The target is a pentapeptide repeat-containing protein from Sphingobacteriaceae, possibly a single domain of it.

Target sequence: MKILFATDNVLELPFTTLIGSNLNGLNLHRAIFEGIDIHGATFINSDLRGAFMANANAAACDFGGASLITAYFMNALLNKANLQNTKAFFCNFNKADLSQANLNNADIHGADFTETTLLGTIMTCCNIDGVNFKDAVYDKFTVWPVEFDPISAGCIKID

Starting binder, a 78-residue minibinder: MSFFEVLSEEEVQKMIKNAEKIEDIAEKDPDLKKKMEELIKILKLFMEGTAKPSEAPKLANKARELYIDLIEKVKEKQ

The predicted pose of the binder on its target:
Amino acid sequence: MKILFATDNVLELPFTTLIGSNLNGLNLHRAIFEGIDIHGATFINSDLRGAFMANANAAACDFGGASLITAYFMNALLNKANLQNTKAFFCNFNKADLSQANLNNADIHGADFTETTLLGTIMTCCNIDGVNFKDAVYDKFTVWPVEFDPISAGCIKID
Amino acid sequence: MSFFEVLSEEEVQKMIKNAEKIEDIAEKDPDLKKKMEELIKILKLFMEGTAKPSEAPKLANKARELYIDLIEKVKEKQ
């Protein structure tokens, strides 16, 4: 199995599929996963800075502790993903499905969360400043940081 | 595929907006200031439609590398 990079580099792996694969602790800087099904893969403590994840199926992936700085997750499936303790500054989650994902202790400063689905999402981030939440959708199960007002931030609550 | 080979107008606008947020910090460090100036120069080529098609993938790649490095380095100074 090959992982392609925007730098024209290639990482060859002994896997037949990336689904459920162990990609922990790897240098995946600007790796290309656009439109690929990688659900259940683990990226614990991996370097994913500037990685291209747009339209990927990353459901139930474990990104715990990963660097996601400026990564592209537009339209990605991230339902039930573990994003705890990530560095996701200026990460682009536009239109991503983060239902039931866990962002506890994530640093999402300046990230784009416009039009995201945040149903039942744990949003107890350690830094939520400068995030664009316009038209992000949440429900009564979504957990926000203390004193954060999602409606004032532009989120839409659904019952 | 095509997303990472060029810079879209949306991405250029987003990069400019985010670069403005860190300009004050970048101006205080000569190396970051130089990277910022190079990034802005490349972004301007895409905004004006003057990037040569044969050079566009290389320029887009360079812009994204500069952008990632600037964001990370400025965040480390905060």

The site is a stretch of target loops bearing aromatic residues (Phe52, Tyr72, Phe89, Phe90) and arginines (Arg30, Arg49). The binder meets it with helix 1, helix 3, and Phe3 and Phe4 of its N-terminal loop. All structures and binding outcomes here are computational estimates, and none has been measured.

## Variant 1: I68S

Should I68S be adopted, the target is predicted to be held far more weakly. Binder Ile68, on helix 3, rests against target His29, Arg30, Arg49, Gly50 and Thr70. With serine, no reliable complex emerges, probably because a small polar side chain cannot fill this space. Ile68 stays.

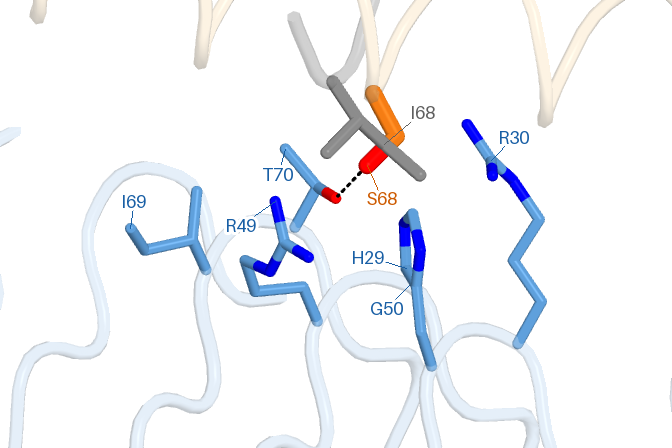
I68S near target His29, Arg30, Arg49 and Thr70, with the old side chain gray, the new one orange and target residues blue. Each close-up shows one of several predicted models, with close polar atoms joined by dashes; a bond that most other predictions lack is treated as absent in the text.

## Variant 2: K75I

Predicted binding after K75I is about the same. Binder Lys75, further along helix 3, lies against target Phe89 and forms a salt bridge with target Asp107. Isoleucine keeps only the Phe89 contact, while binder Glu65 gains a hydrogen bond to target His29. The salt bridge seems dispensable, but the change is not kept.

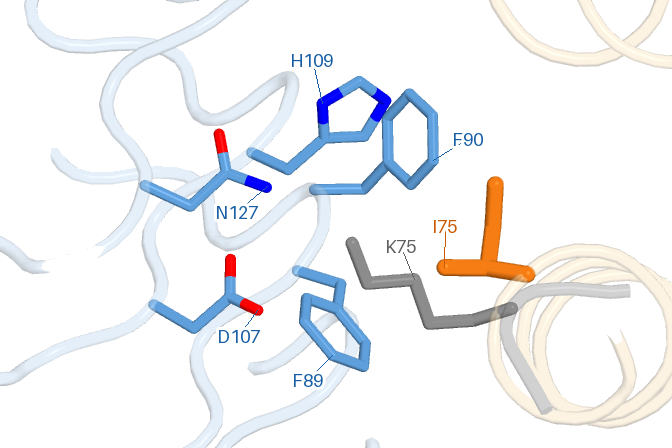
K75I with target Phe89, Asp107 and His109.

## Variant 3: K21M

The K21M variant is predicted to be a better binder than the working design. On helix 1, Lys21 only grazes target Phe90 and Gly130, whereas methionine settles against both. Its flexible, uncharged chain plausibly suits the aromatic ring better. Binder Ile22 also reaches Phe90 and Glu65 engages target His29, though Ile68 loses target Gly50. This becomes the working design.

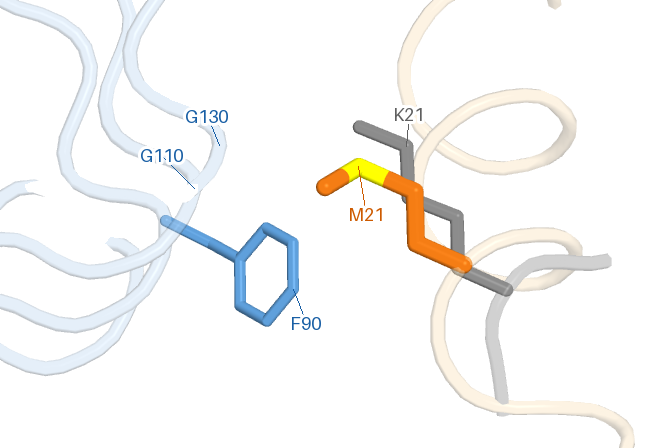
K21M with target Phe90, Gly110 and Gly130.

## Variant 4: N18H

With N18H, the target is expected to be held more weakly. Asparagine and histidine both touch target Phe90 from helix 1, but other contacts shift: binder Ile22 loses Phe90, and Ile68 trades target Thr70 for Gly50. The larger ring may disturb neighboring packing. Asn18 stays.

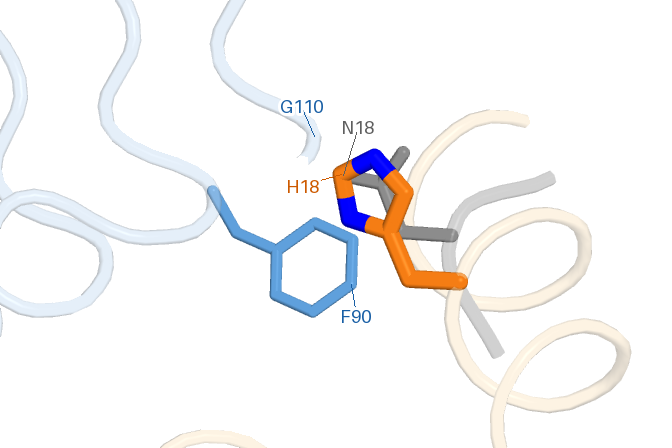
N18H with target Phe90 and Gly110.

## Variant 5: N61D

Computed binding after N61D is far weaker. Binder Asn61, on helix 3, hydrogen-bonds to target Arg30. Aspartate might seem a natural partner for arginine, yet the variant has no dependable placement on the target. The contacts do not say why, and the change is dropped.

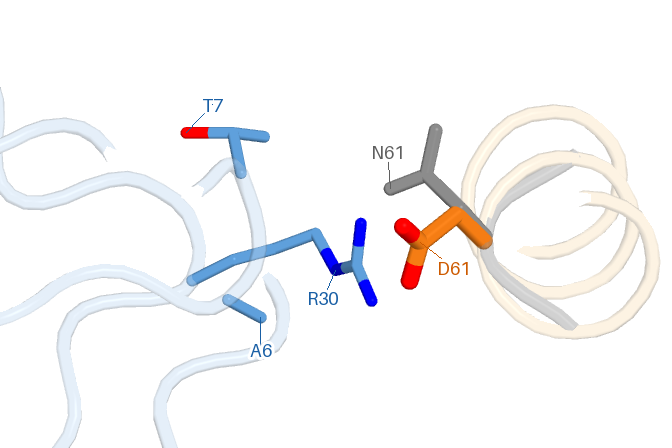
N61D overlaid on the earlier design's pose, with target Ala6, Thr7 and Arg30.

## Variant 6: N61Q

The N61Q variant is modelled as a far worse binder than the working design. Glutamine keeps the amide that bonds to target Arg30 but extends it by one carbon, and again no reliable complex forms. Reach may matter in this setting. Asn61 stays.

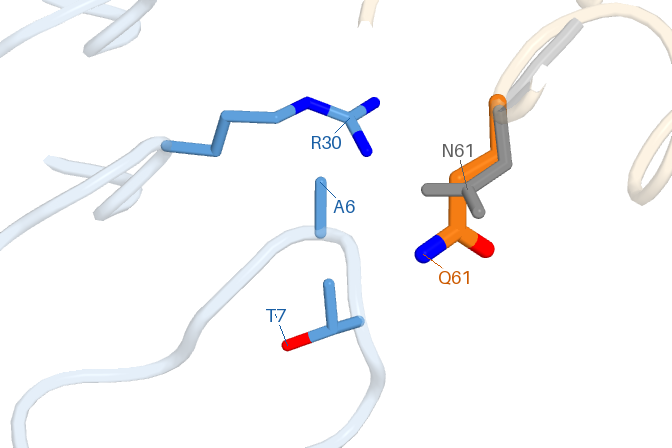
N61Q overlaid on the earlier design's pose, with target Ala6, Thr7 and Arg30.

## Variant 7: K75M

Should K75M be adopted, the predicted hold on the target is far tighter. Lys75 now touches target Phe89 and His109 besides pairing with Asp107. Methionine gives up the salt bridge and keeps both ring contacts, and binder Ile68 regains target Gly50. A long, unbranched, nonpolar chain may fit these rings better than charged lysine or shorter, branched isoleucine, though isoleucine was tried before K21M. Met75 joins the working design.

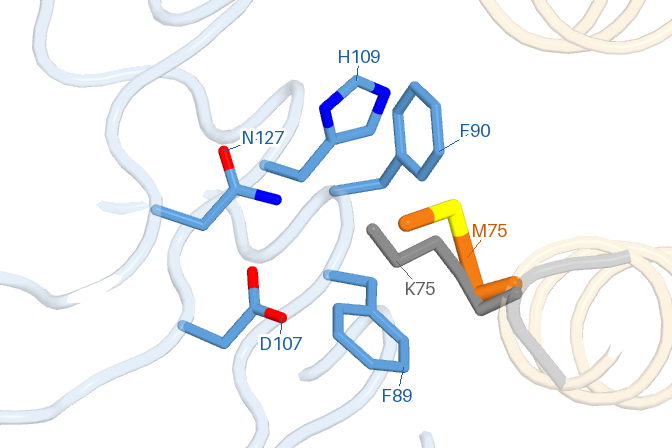
K75M with target Phe89, Asp107 and His109.

## Variant 8: E11K, K17I, N61E, I71K

After E11K, K17I, N61E and I71K together, predicted binding is far weaker. In the working design, Glu11 hydrogen-bonds to target Tyr72, Lys17 has no lasting contact, Asn61 bonds to target Arg30, and Ile71 nestles among target Ile69, Thr70, Phe89 and Phe90. The variant cannot be placed reliably. Burying a lysine at 71 is a plausible cost, but no single change can be blamed. None is kept.

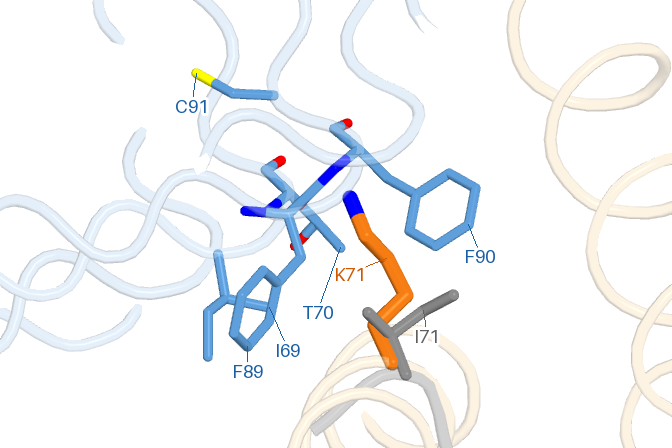
I71K overlaid on the earlier design's pose, with target Ile69, Thr70, Phe89 and Phe90.

## Variant 9: E72D

The E72D variant is expected to bind less well than the working design. From helix 3, both acids form a salt bridge with target Arg49 and touch target Ile69, so the contacts leave the loss unexplained. Shorter aspartate is generally less favorable in a helix, which may contribute. Glu72 stays.

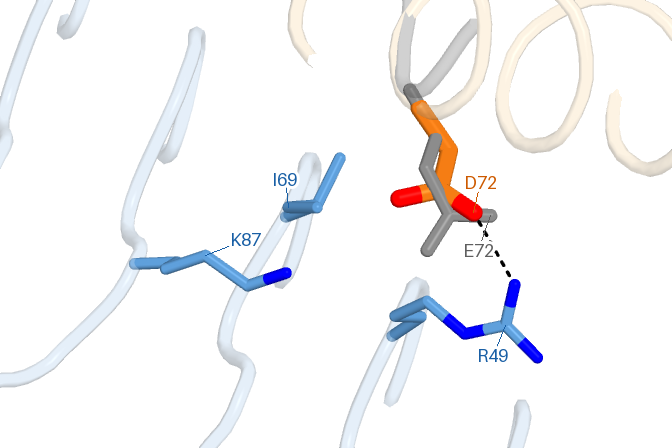
E72D with target Arg49, Ile69 and Lys87.

## Variant 10: R64H

With R64H, the target is predicted to be held about equally tightly. Binder Arg64, on helix 3, lies against target Phe52 and Arg30, bringing two positive charges close. Histidine removes that pairing, still touches Arg30, and exchanges Phe52 for packing and a hydrogen bond with target Tyr72. Gains and losses may cancel. Arg64 stays.

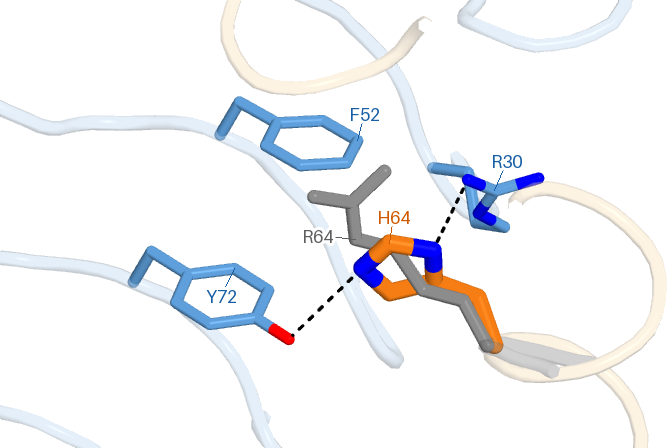
R64H with target Arg30, Phe52 and Tyr72.

## Variant 11: N18Y

Modelled binding after N18Y is far weaker. Tyrosine still meets target Phe90, but binder Ile22 loses that ring, Phe4 loses target Ala6, and Arg64 no longer rests on target Arg30. Binder Glu10 also approaches the like-charged target Asp112. The bulky ring may shift the binder's seating. The change is dropped.

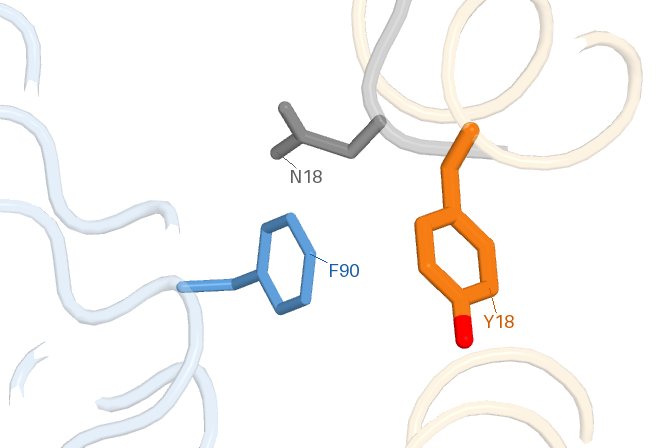
N18Y with target Phe90.

## Variant 12: F3W, M21K, N61Q, E72D

The variant combining F3W, M21K, N61Q and E72D is a worse predicted binder than the working design. Trp3 keeps the contacts of Phe3 with target Phe52, Tyr72 and Met74, adds Ala54, and hydrogen-bonds to Glu34. Lys21 again only skims target Phe90, and Asp72 keeps its salt bridge. Gln61 bonds to target Arg30 here, so glutamine can fit in some settings. The other three changes were each unfavorable in earlier comparisons, leaving the worth of Trp3 unknown. None is kept.

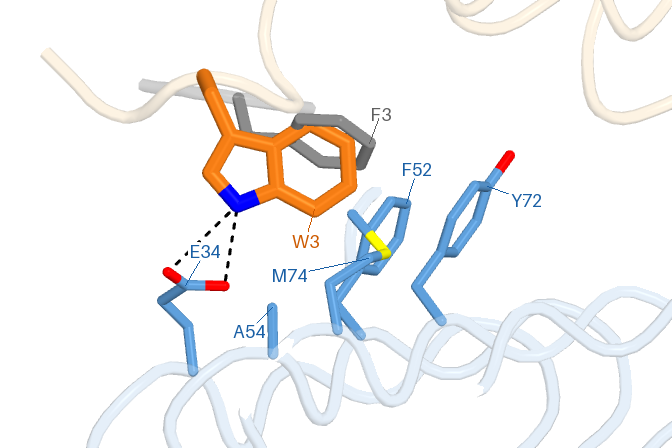
F3W with target Glu34, Phe52, Ala54, Tyr72 and Met74.

## Variant 13: F4Y, K14R, N18H, E23K

Should F4Y, K14R, N18H and E23K be adopted together, the target is expected to be held more tightly. Tyr4 keeps the contacts of Phe4 with target Ala6, Ile32 and Phe52. On helix 1, Arg14 replaces the salt bridge from Lys14 to target Asp112 with a hydrogen bond to the backbone of target Phe90 and packing against Asn92. Position 23 makes no lasting contact either way.

His18 touches Phe90, and this time binder Ile22 keeps its contact too, so the earlier cost of N18H may depend on context or be outweighed. Arg14 shows the clearest new interactions, but its effect is not isolated. All four changes enter the working design.

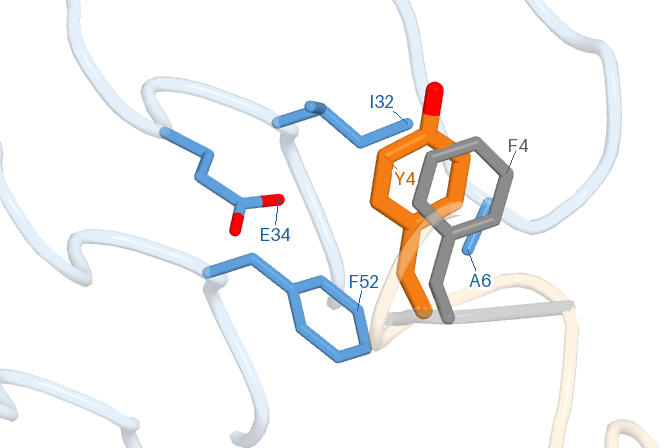
F4Y with target Ala6, Ile32, Glu34 and Phe52.

## Variant 14: M75Y

Predicted binding after M75Y is far weaker. Tyrosine keeps target Phe89 and His109 and adds Phe90, but binder Ile22 loses Phe90 and Arg64 moves from target Arg30 toward Tyr72. Despite the added contacts, the rigid ring may fit only by displacing the rest of the binder. Met75 stays.

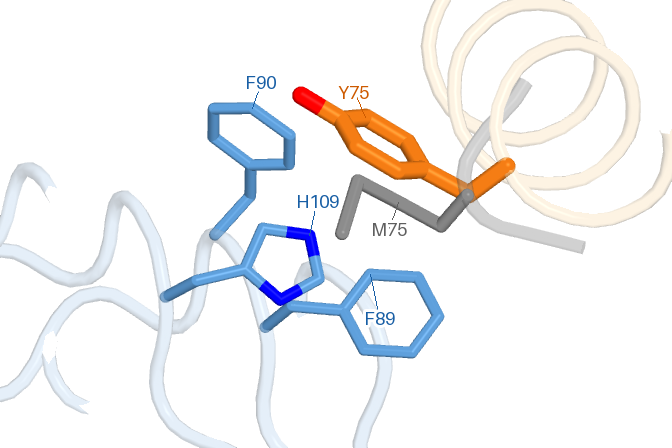
M75Y with target Phe89, Phe90 and His109.

## Variant 15: I71V

The I71V variant is computed to bind about as well as the working design. Valine, one carbon smaller, loses target Phe89 but keeps Ile69, Thr70 and Phe90. Binder Met75 still covers Phe89, which may soften the loss. Ile71 stays.

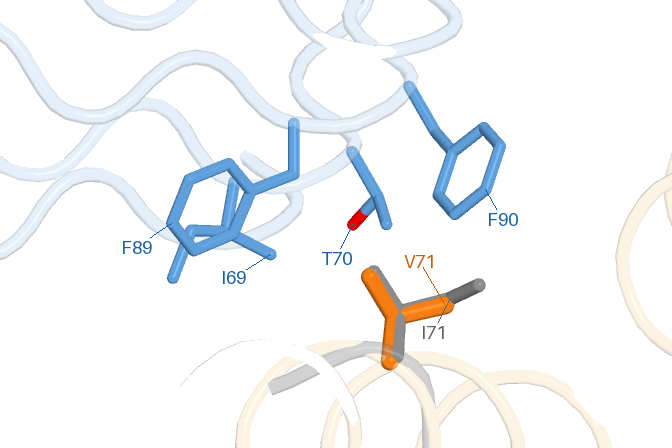
I71V with target Ile69, Thr70, Phe89 and Phe90.

## Variant 16: I68Y

With I68Y, the predicted hold on the target is far weaker. Ile68 sits against target His29, Arg30, Arg49 and Gly50, and tyrosine in its place yields no trustworthy complex. Taken with serine, this suggests a space suited to a medium-sized nonpolar side chain. Ile68 stays.

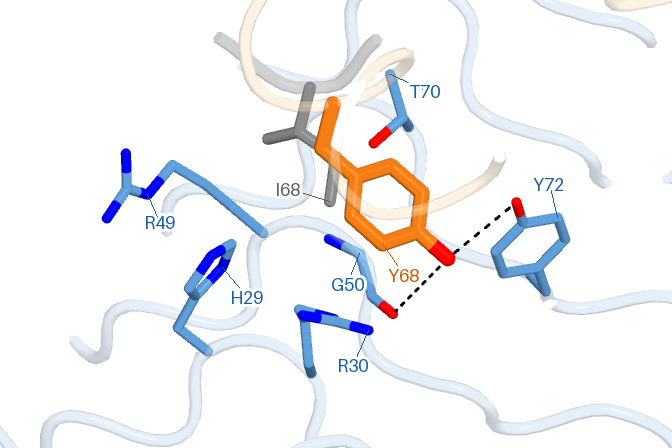
I68Y overlaid on the earlier design's pose, with target His29, Arg30, Arg49 and Gly50.

## What the target wants

The best design is variant 13, carrying F4Y, K14R, N18H, K21M, E23K and K75M. Its interface is modelled with confidence, and it is predicted to bind far better than the start.

Final sequence: MSFYEVLSEEEVQRMIKHAEMIKDIAEKDPDLKKKMEELIKILKLFMEGTAKPSEAPKLANKARELYIDLIEKVMEKQ

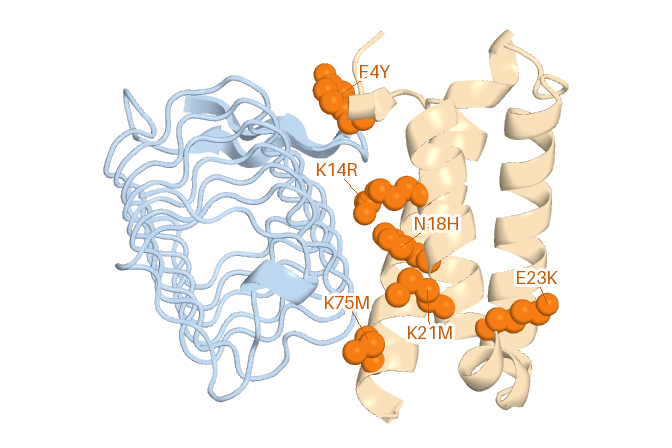
The final complex, with the target pale blue, the binder pale orange and side chains that differ from the start as orange spheres.

The predictions favor flexible, nonpolar cover for the target's rings: binder Met75 on Phe89 and His109, and Met21 beside Ile22 on Phe90. Along helix 3, they favor isoleucine at 68, isoleucine or valine at 71, asparagine at 61 facing target Arg30, and glutamate at 72 facing target Arg49. Position 64 accepts arginine or histidine. Aromatic residues at binder positions 3 and 4 cover target Phe52 and its neighbors, though nonaromatic alternatives are untested. Tyr4, Arg14, His18 and Lys23 are supported only as a group.

The predictions argue against tyrosine at 18, 68 or 75, serine at 68, aspartate at 61 or 72, and glutamine as a lone change at 61. They favor side chains that fit without unsettling their neighbors, even at the price of a salt bridge.